The target is a toxin from Hoeflea.

Target sequence: MIRPVYTRLALRDLGNIHAWSVEHFGADQADLYLRQIGATLERAAGAPGFLRDASSVRPGLMKVLAGSHVAYVLSEPGSFRVIRILHGRMDPARWV

Starting minibinder sequence: SARALYRRLAETSIRVLAANPGTTAREARELKERFLRELGEENRPVIDAAKRLLLIVIDLVGGSDADDD

Co-folded model of the target and the binder:
Amino acid sequence: MIRPVYTRLALRDLGNIHAWSVEHFGADQADLYLRQIGATLERAAGAPGFLRDASSVRPGLMKVLAGSHVAYVLSEPGSFRVIRILHGRMDPARWV
Amino acid sequence: SARALYRRLAETSIRVLAANPGTTAREARELKERFLRELGEENRPVIDAAKRLLLIVIDLVGGSDADDD
Repeated sequence: MIRPVYTRLALRDLGNIHAWSVEHFGADQADLYLRQIGATLERAAGAPGFLRDASSVRPGLMKVLAGSHVAYVLSEPGSFRVIRILHGRMDPARWV
Repeated sequence: SARALYRRLAETSIRVLAANPGTTAREARELKERFLRELGEENRPVIDAAKRLLLIVIDLVGGSDADDD
């Protein structure tokens, strides 16, 4: 049983996503969206088939599609670290 | 603006959680009360949204859930 561990920057990304979603869709939808992202990452931590290669961004990096966002993660035996959660339109080479 | 205030409150809330991984739902409510004292009741909707974010993130990182009080 592996729970995702979020870096400080990944937590900040979640806060920014929530803030944007509150402004545009209201608090209830923002809450649901954030919980959806979290559920996707929890599932991915237990299921390698959810991981896609992101080594072109950084060696060893994997990614998980979560709604309109992409979570960039380091997945190792017994460890699942969420490095960043970026909107799909963002250039990961610039922000990761 | 309300957006800028919310982003500052969200950032503060995340910083508190990052510095104190055992943050509970009770502590999230206490932070909300502090924000209300400092910023005034007219900012309650923005402050409530920041508290809701903190509660969600507490659940995501596996923190204690003291809302069962």

Every structure and binding effect described here is computed, not measured.

The first candidate makes the change L60F in the binder's third helix, where leucine rests against the target's Y6 and G38 and forms a backbone hydrogen bond to its R3. Predicted affinity falls. The phenylalanine still meets Y6 and G38 and also reaches the target's L14 and L34, but the hydrogen bond is gone. The ring may be too bulky to sit as leucine does. The starting design remains the template, the best design so far and the one each candidate is made from and compared with.

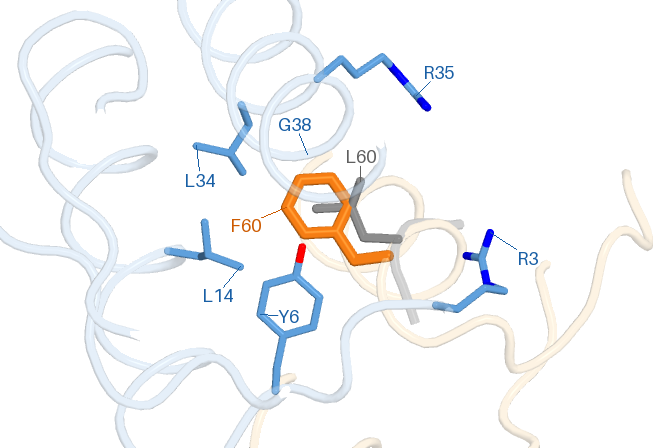
L60F beside the target's R3, Y6, L14, L34 and G38, with the old side chain in gray, the new one in orange and target residues in blue. Only one of the repeated predictions is pictured each time, with dashes for its possible hydrogen bonds; a bond that most other predictions lack is treated as absent in the text.

L60A trims that same leucine, which lies on the target's Y6 and G38, to a methyl group. This candidate is predicted to bind far more weakly. Its position on the target is too uncertain for contacts to be read. Together with the phenylalanine result, this suggests that the site needs a hydrophobic side chain close to leucine in size and shape.

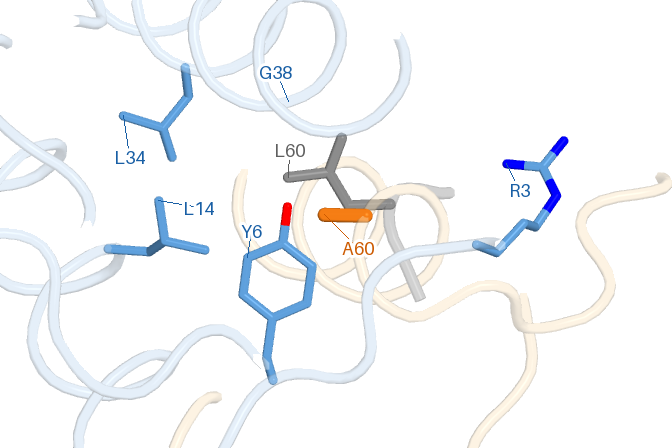
L60A with the target's R3, Y6, L14, L34 and G38.

V57L lengthens a valine on the third helix that only grazes the target's L11. Predicted affinity rises, and this becomes the template. The leucine reaches the target's L14, probably covering hydrophobic surface that valine is too short to bury. On the binder's first helix, E11 gains a salt bridge to the target's R12, while R15 ends up near another positive charge, the target's R8. The binder's L60 loses contact with the target's G38.

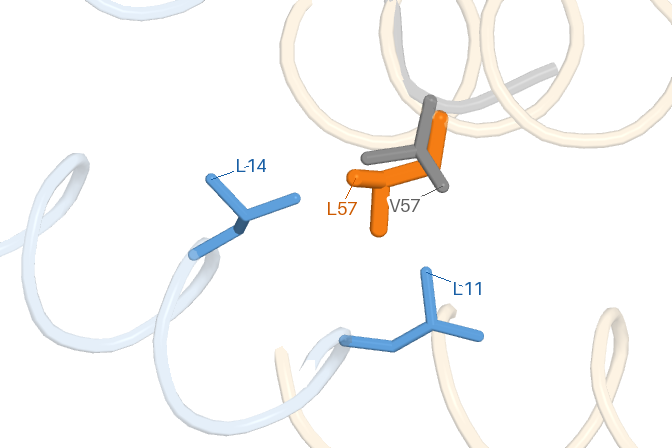
V57L next to the target's L11 and L14.

D59P replaces an aspartate on the third helix that forms a salt bridge with the target's R35. The result is weaker predicted binding. Proline gives up the bridge and only brushes the target's R3. It also lacks the backbone NH that a helix uses for hydrogen bonding, so the cost may come from a disturbed helix more than from the missing charge.

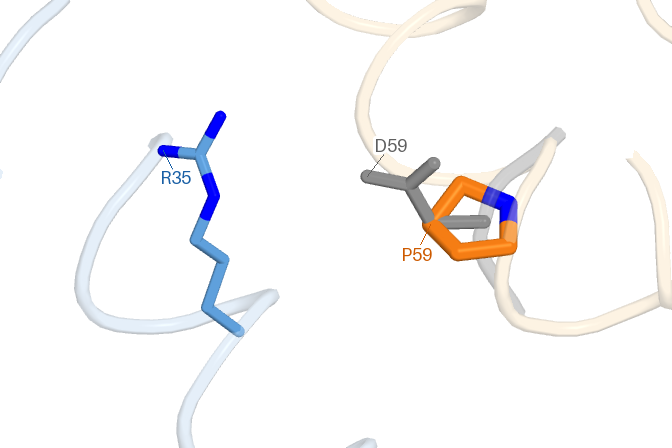
D59P and the target's R35.

In L53S, serine takes the place of a leucine lying against the target's G15 and H18. Predicted affinity falls sharply. The serine keeps H18 but loses G15, and renewed contact between the binder's L60 and the target's G38 does not compensate. Glycine has no side chain and so leaves a hollow on a helix surface, which leucine likely fills much better than a small polar residue can.

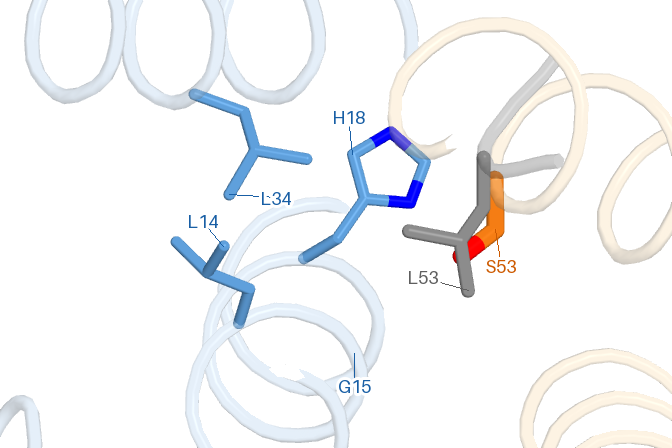
L53S among the target's L14, G15, H18 and L34.

The next candidate reverses two charges on the first helix, with R7D and R15D. In the template, R7 has no lasting contact with the target, and R15 sits against the target's R8. The pair is predicted to bind more tightly, and both changes are carried forward. D15 forms a salt bridge with R8, while D7 only skims the target's A19. The binder's R3 and I14 also settle against the target's A19 and R12 respectively, and its L60 gains a backbone hydrogen bond to the target's R3. Turning repulsion into attraction at R8 is a plausible reason, though neither change is tested alone.

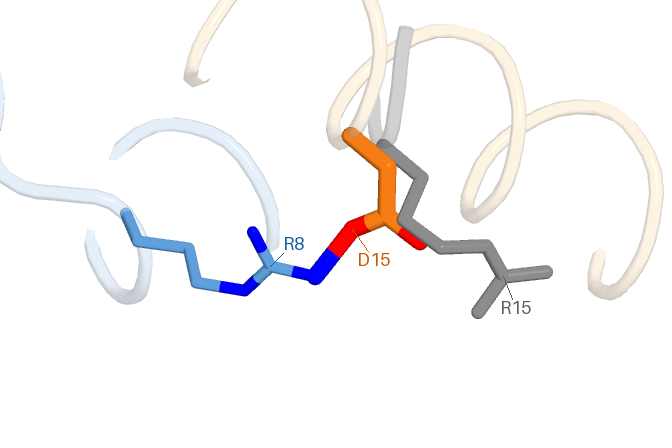
R15D beside the target's R8.

G63E puts glutamate in the loop after the third helix, where glycine has only glancing contact with the target's R3. Predicted affinity is about the same, and the template stays. The binder's Y6 gains a hydrogen bond to the backbone of the target's G15, but the glutamate itself still hardly meets R3. The loop may be too mobile to hold the opposite charges together.

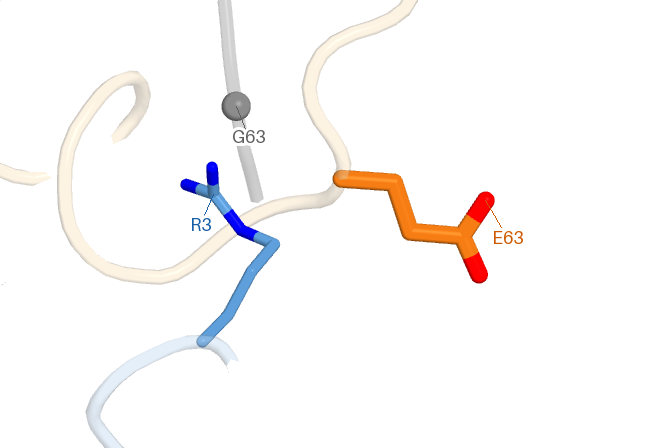
G63E near the target's R3.

D59W and G62Q come together on the third helix. In this template, D59 has a salt bridge to the target's R35 and a backbone hydrogen bond to its R3, which G62 just brushes. Predicted binding hardly shifts, and neither change is kept. Tryptophan loses both polar interactions and lies against R35, while glutamine stays at the fringe of R3. The new packing may offset what is lost.

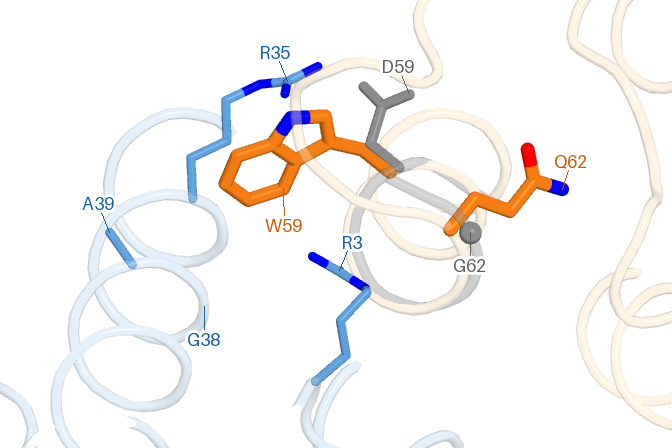
D59W and G62Q with the target's R3, R35, G38 and A39.

Another candidate combines E11A with L53S. The binder's E11 forms salt bridges with the target's R8 and R12, and its L53 covers the target's G15 and H18. Much weaker binding is predicted. Alanine scarcely reaches R12, and serine again keeps only H18. The binder's L17 and A18 pick up contacts, but its R3 leaves the target's A19 and its Y6 and D59 lose hydrogen bonds. Since L53S is very costly alone, this says little about the value of E11.

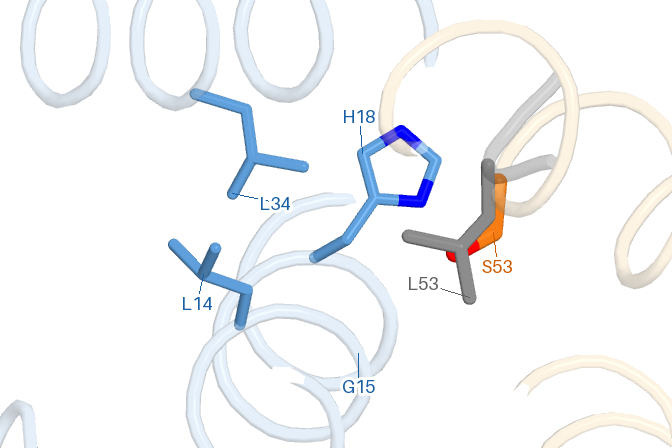
L53S with the target's L14, G15, H18 and L34.

L57F puts an aromatic ring where leucine now touches the target's L11 and L14. Predicted affinity rises, making this the new template. Phenylalanine meets the same leucines and probably covers them more fully. The first helix adjusts too: the binder's R3 trades a salt bridge with the target's E23 for a hydrogen bond to N16, its Y6 bonds to the backbone of the target's G15, and its I14 reaches the target's R8. The binder's L60 again loses the target's G38.

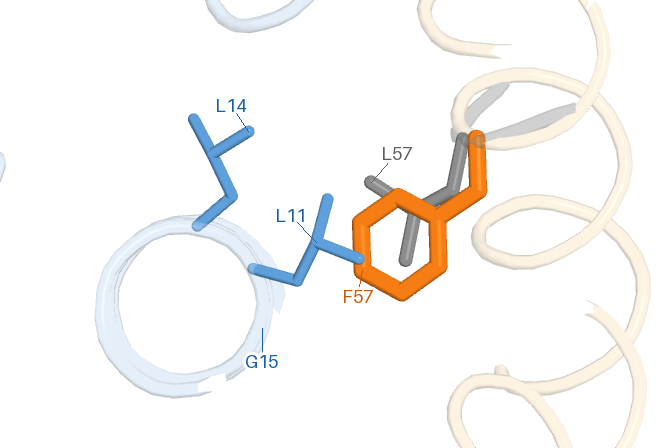
L57F beside the target's L11, L14 and G15.

D7E adds a methylene group to an aspartate at the edge of the target's N16. The candidate is predicted to bind more weakly. Glutamate makes equally faint contact, but the binder's R3 gives up its hydrogen bond to N16 and returns to the target's E23. The cost may therefore be indirect, arising through a neighbor one helical turn away.

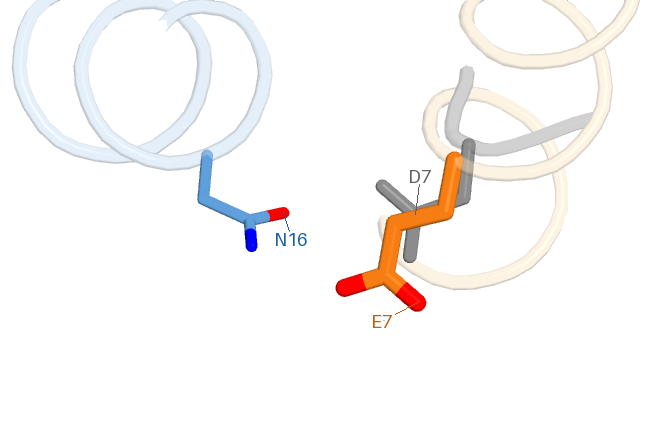
D7E near the target's N16.

R3W and E11W place two tryptophans on the first helix. The binder's R3 hydrogen bonds to the target's N16 and rests on A19, while its E11 pairs with the target's R8 and R12. There is a large fall in predicted affinity. W3 still touches A19, and W11 lies against both arginines, but the hydrogen bond and salt bridges disappear. Bulk seems a poor substitute for polar pairing here, although the two changes cannot be separated.

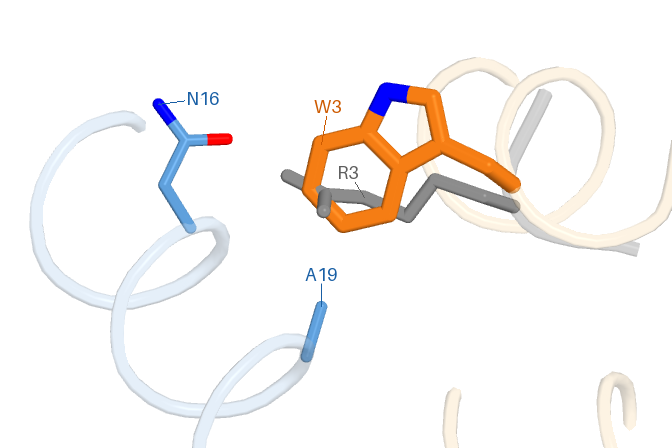
R3W with the target's N16 and A19.

D65V changes an aspartate in the binder's tail that has no consistent partner on the target. Predicted affinity holds level, so the template is unchanged. The valine settles on the target's R8 and L11. The binder's V61 also meets L11, and its A66 touches the target's T7 and makes a backbone hydrogen bond with the target's Y6. Meanwhile, the binder's E11 loses its bridge to R8. The cost of pinning down a flexible tail may cancel the gains.

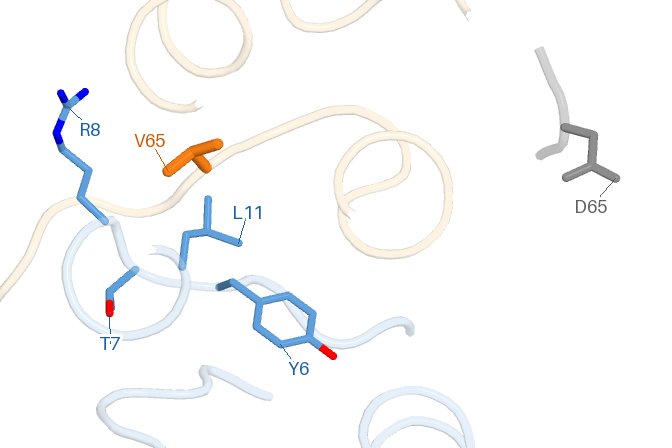
D65V by the target's Y6, T7, R8 and L11, with the old binder laid onto the new pose.

K51H swaps out a lysine on the third helix that makes no sustained contact with the target. Tighter binding is predicted, and the change joins the template. Histidine does not engage the target either, so the contacts do not explain the gain.

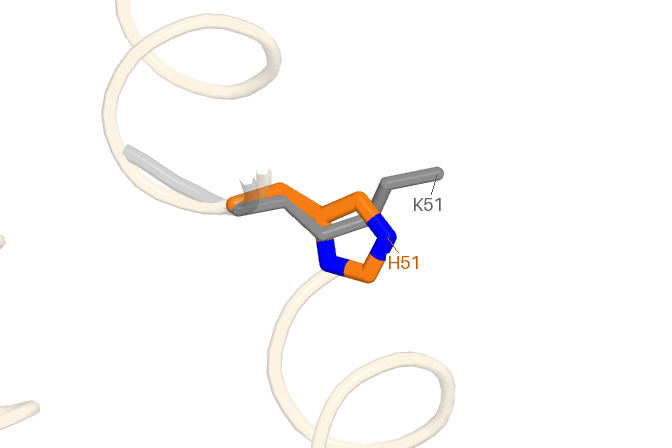
K51H, with no target residue close enough to draw.

D59W now appears alone, replacing the aspartate that pairs with the target's R35 and makes a backbone hydrogen bond to its R3. Predicted affinity is essentially unchanged, and aspartate stays. The tryptophan spreads across the target's R35, G38 and A39, apparently an even trade for the polar interactions. This supports the idea that proline's problem here is its effect on the helix.

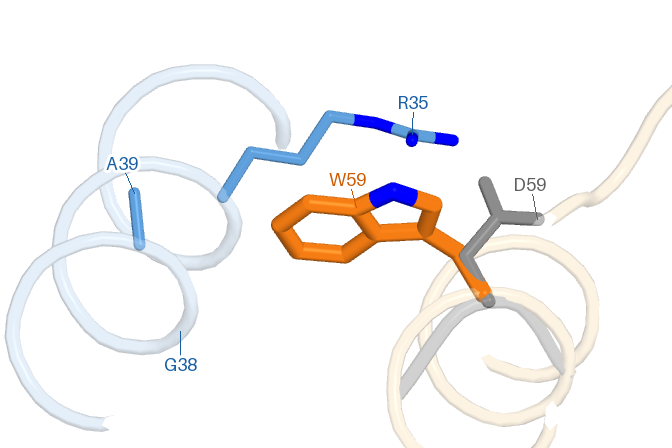
D59W against the target's R35, G38 and A39.

L55P and V61A alter two residues of the third helix that lightly touch the target's R35 and L11, respectively. Predicted affinity falls steeply. Proline still grazes R35, and alanine has no regular contact. With so little lost directly, a likely cause is proline distorting the helix that carries the binder's L53, I56, F57 and L60, though V61A may contribute.

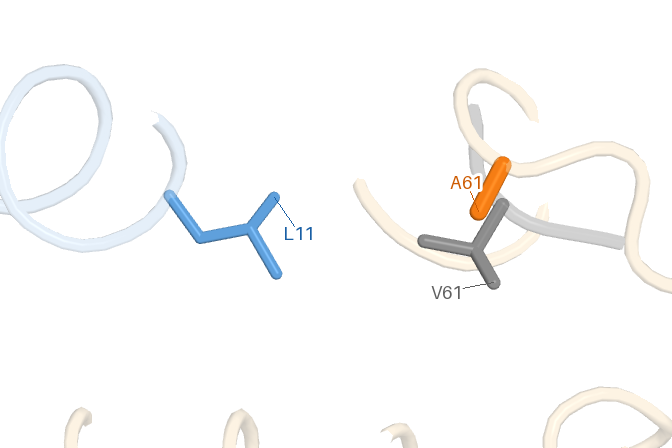
V61A near the target's L11.

F57V restores the starting residue where phenylalanine covers the target's L11 and L14. This version is predicted to bind far more weakly. Valine loses L14 and hardly reaches L11. Among other shifts, the binder's R3 moves from the target's N16 back to E23, its Y6 loses the bond to the target's G15, and its E11 loses the bridge to the target's R8. A large side chain at 57 seems both to fill the hydrophobic patch and to help seat the first helix.

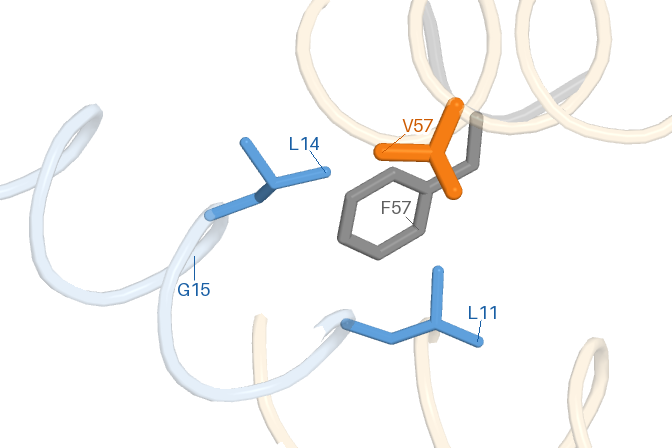
F57V with the target's L11, L14 and G15.

D65V is tried on the template that now carries H51, where the tail aspartate still has no settled contact. Predicted binding stays about level, and the change is not kept. Valine again lies on the target's R8 and L11, with the binder's A66 against the target's Y6 and T7. This time no salt bridge is lost, so the cost of ordering the tail is an explanation that could fit both results.

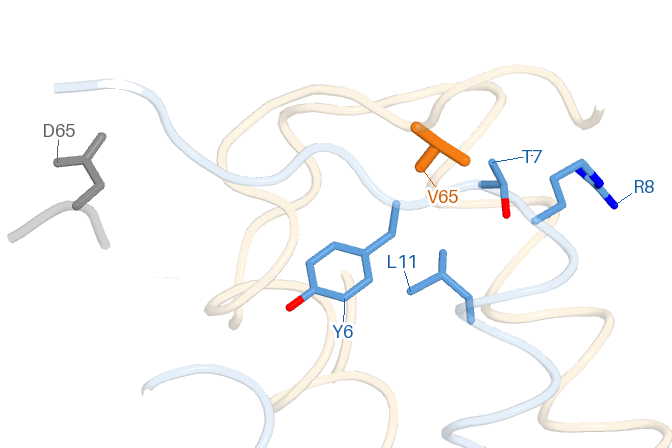
D65V with the target's Y6, T7, R8 and L11, and the old binder superimposed on the new pose.

L39Y changes a leucine on the second helix that has no stable contact with the target. Predicted affinity barely moves, and the template stands. Tyrosine finds no partner on the target either, which probably explains why it matters so little.

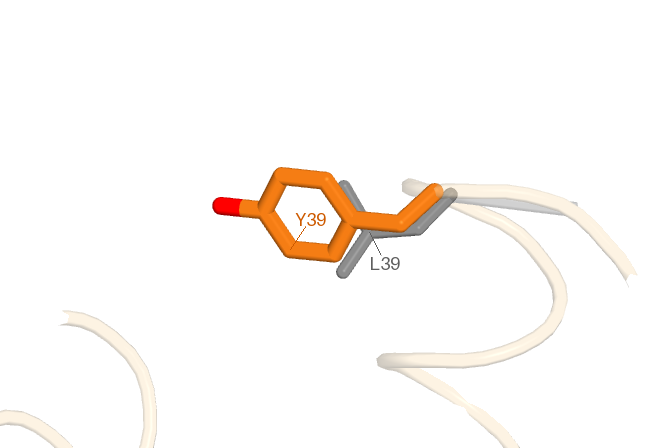
L39Y, with no target residue near enough to show.

The best design overall is the K51H candidate, which carries R7D, R15D, K51H and V57F relative to the start. It is predicted to bind far more tightly than the starting design, and its interface is modelled with confidence.

Final sequence: SARALYDRLAETSIDVLAANPGTTAREARELKERFLRELGEENRPVIDAAHRLLLIFIDLVGGSDADDD

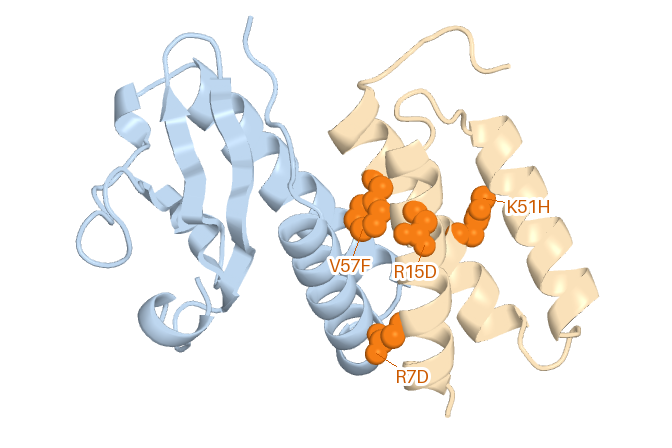
The whole final complex, with the target in pale blue, the binder in pale orange and side chains that differ from the start as orange spheres.

For this target, the predictions favor a well-fitted hydrophobic stripe on the binder's third helix. Position 57 needs bulk over the target's L11 and L14, with phenylalanine ahead of leucine and leucine ahead of valine. Leucine at 53 covers the target's G15 and H18, and leucine at 60 suits the site by the target's Y6 better than alanine or phenylalanine does. The binder's I56 lies on the target's D31, L34 and R35, and its R52 pairs with the target's D28 and D31, though neither is varied. Position 59 accepts either aspartate or tryptophan against the target's R35.

On the first helix, the predictions favor polar partners: acidic residues at 11 and 15 facing the target's R8 and R12 patch, and arginine at 3 bonded to the target's N16, although the direct evidence comes from paired changes. The binder's Y6 and I14, both unvaried, add hydrogen bonds at the target's G15 and H18 and packing around its L11. The things to avoid are proline in the third helix, small side chains at 53, 57 or 60, and probably a positive charge beside the target's R8 or bulky rings in place of the first helix's polar contacts. Extra contacts from the tail bring no clear predicted gain.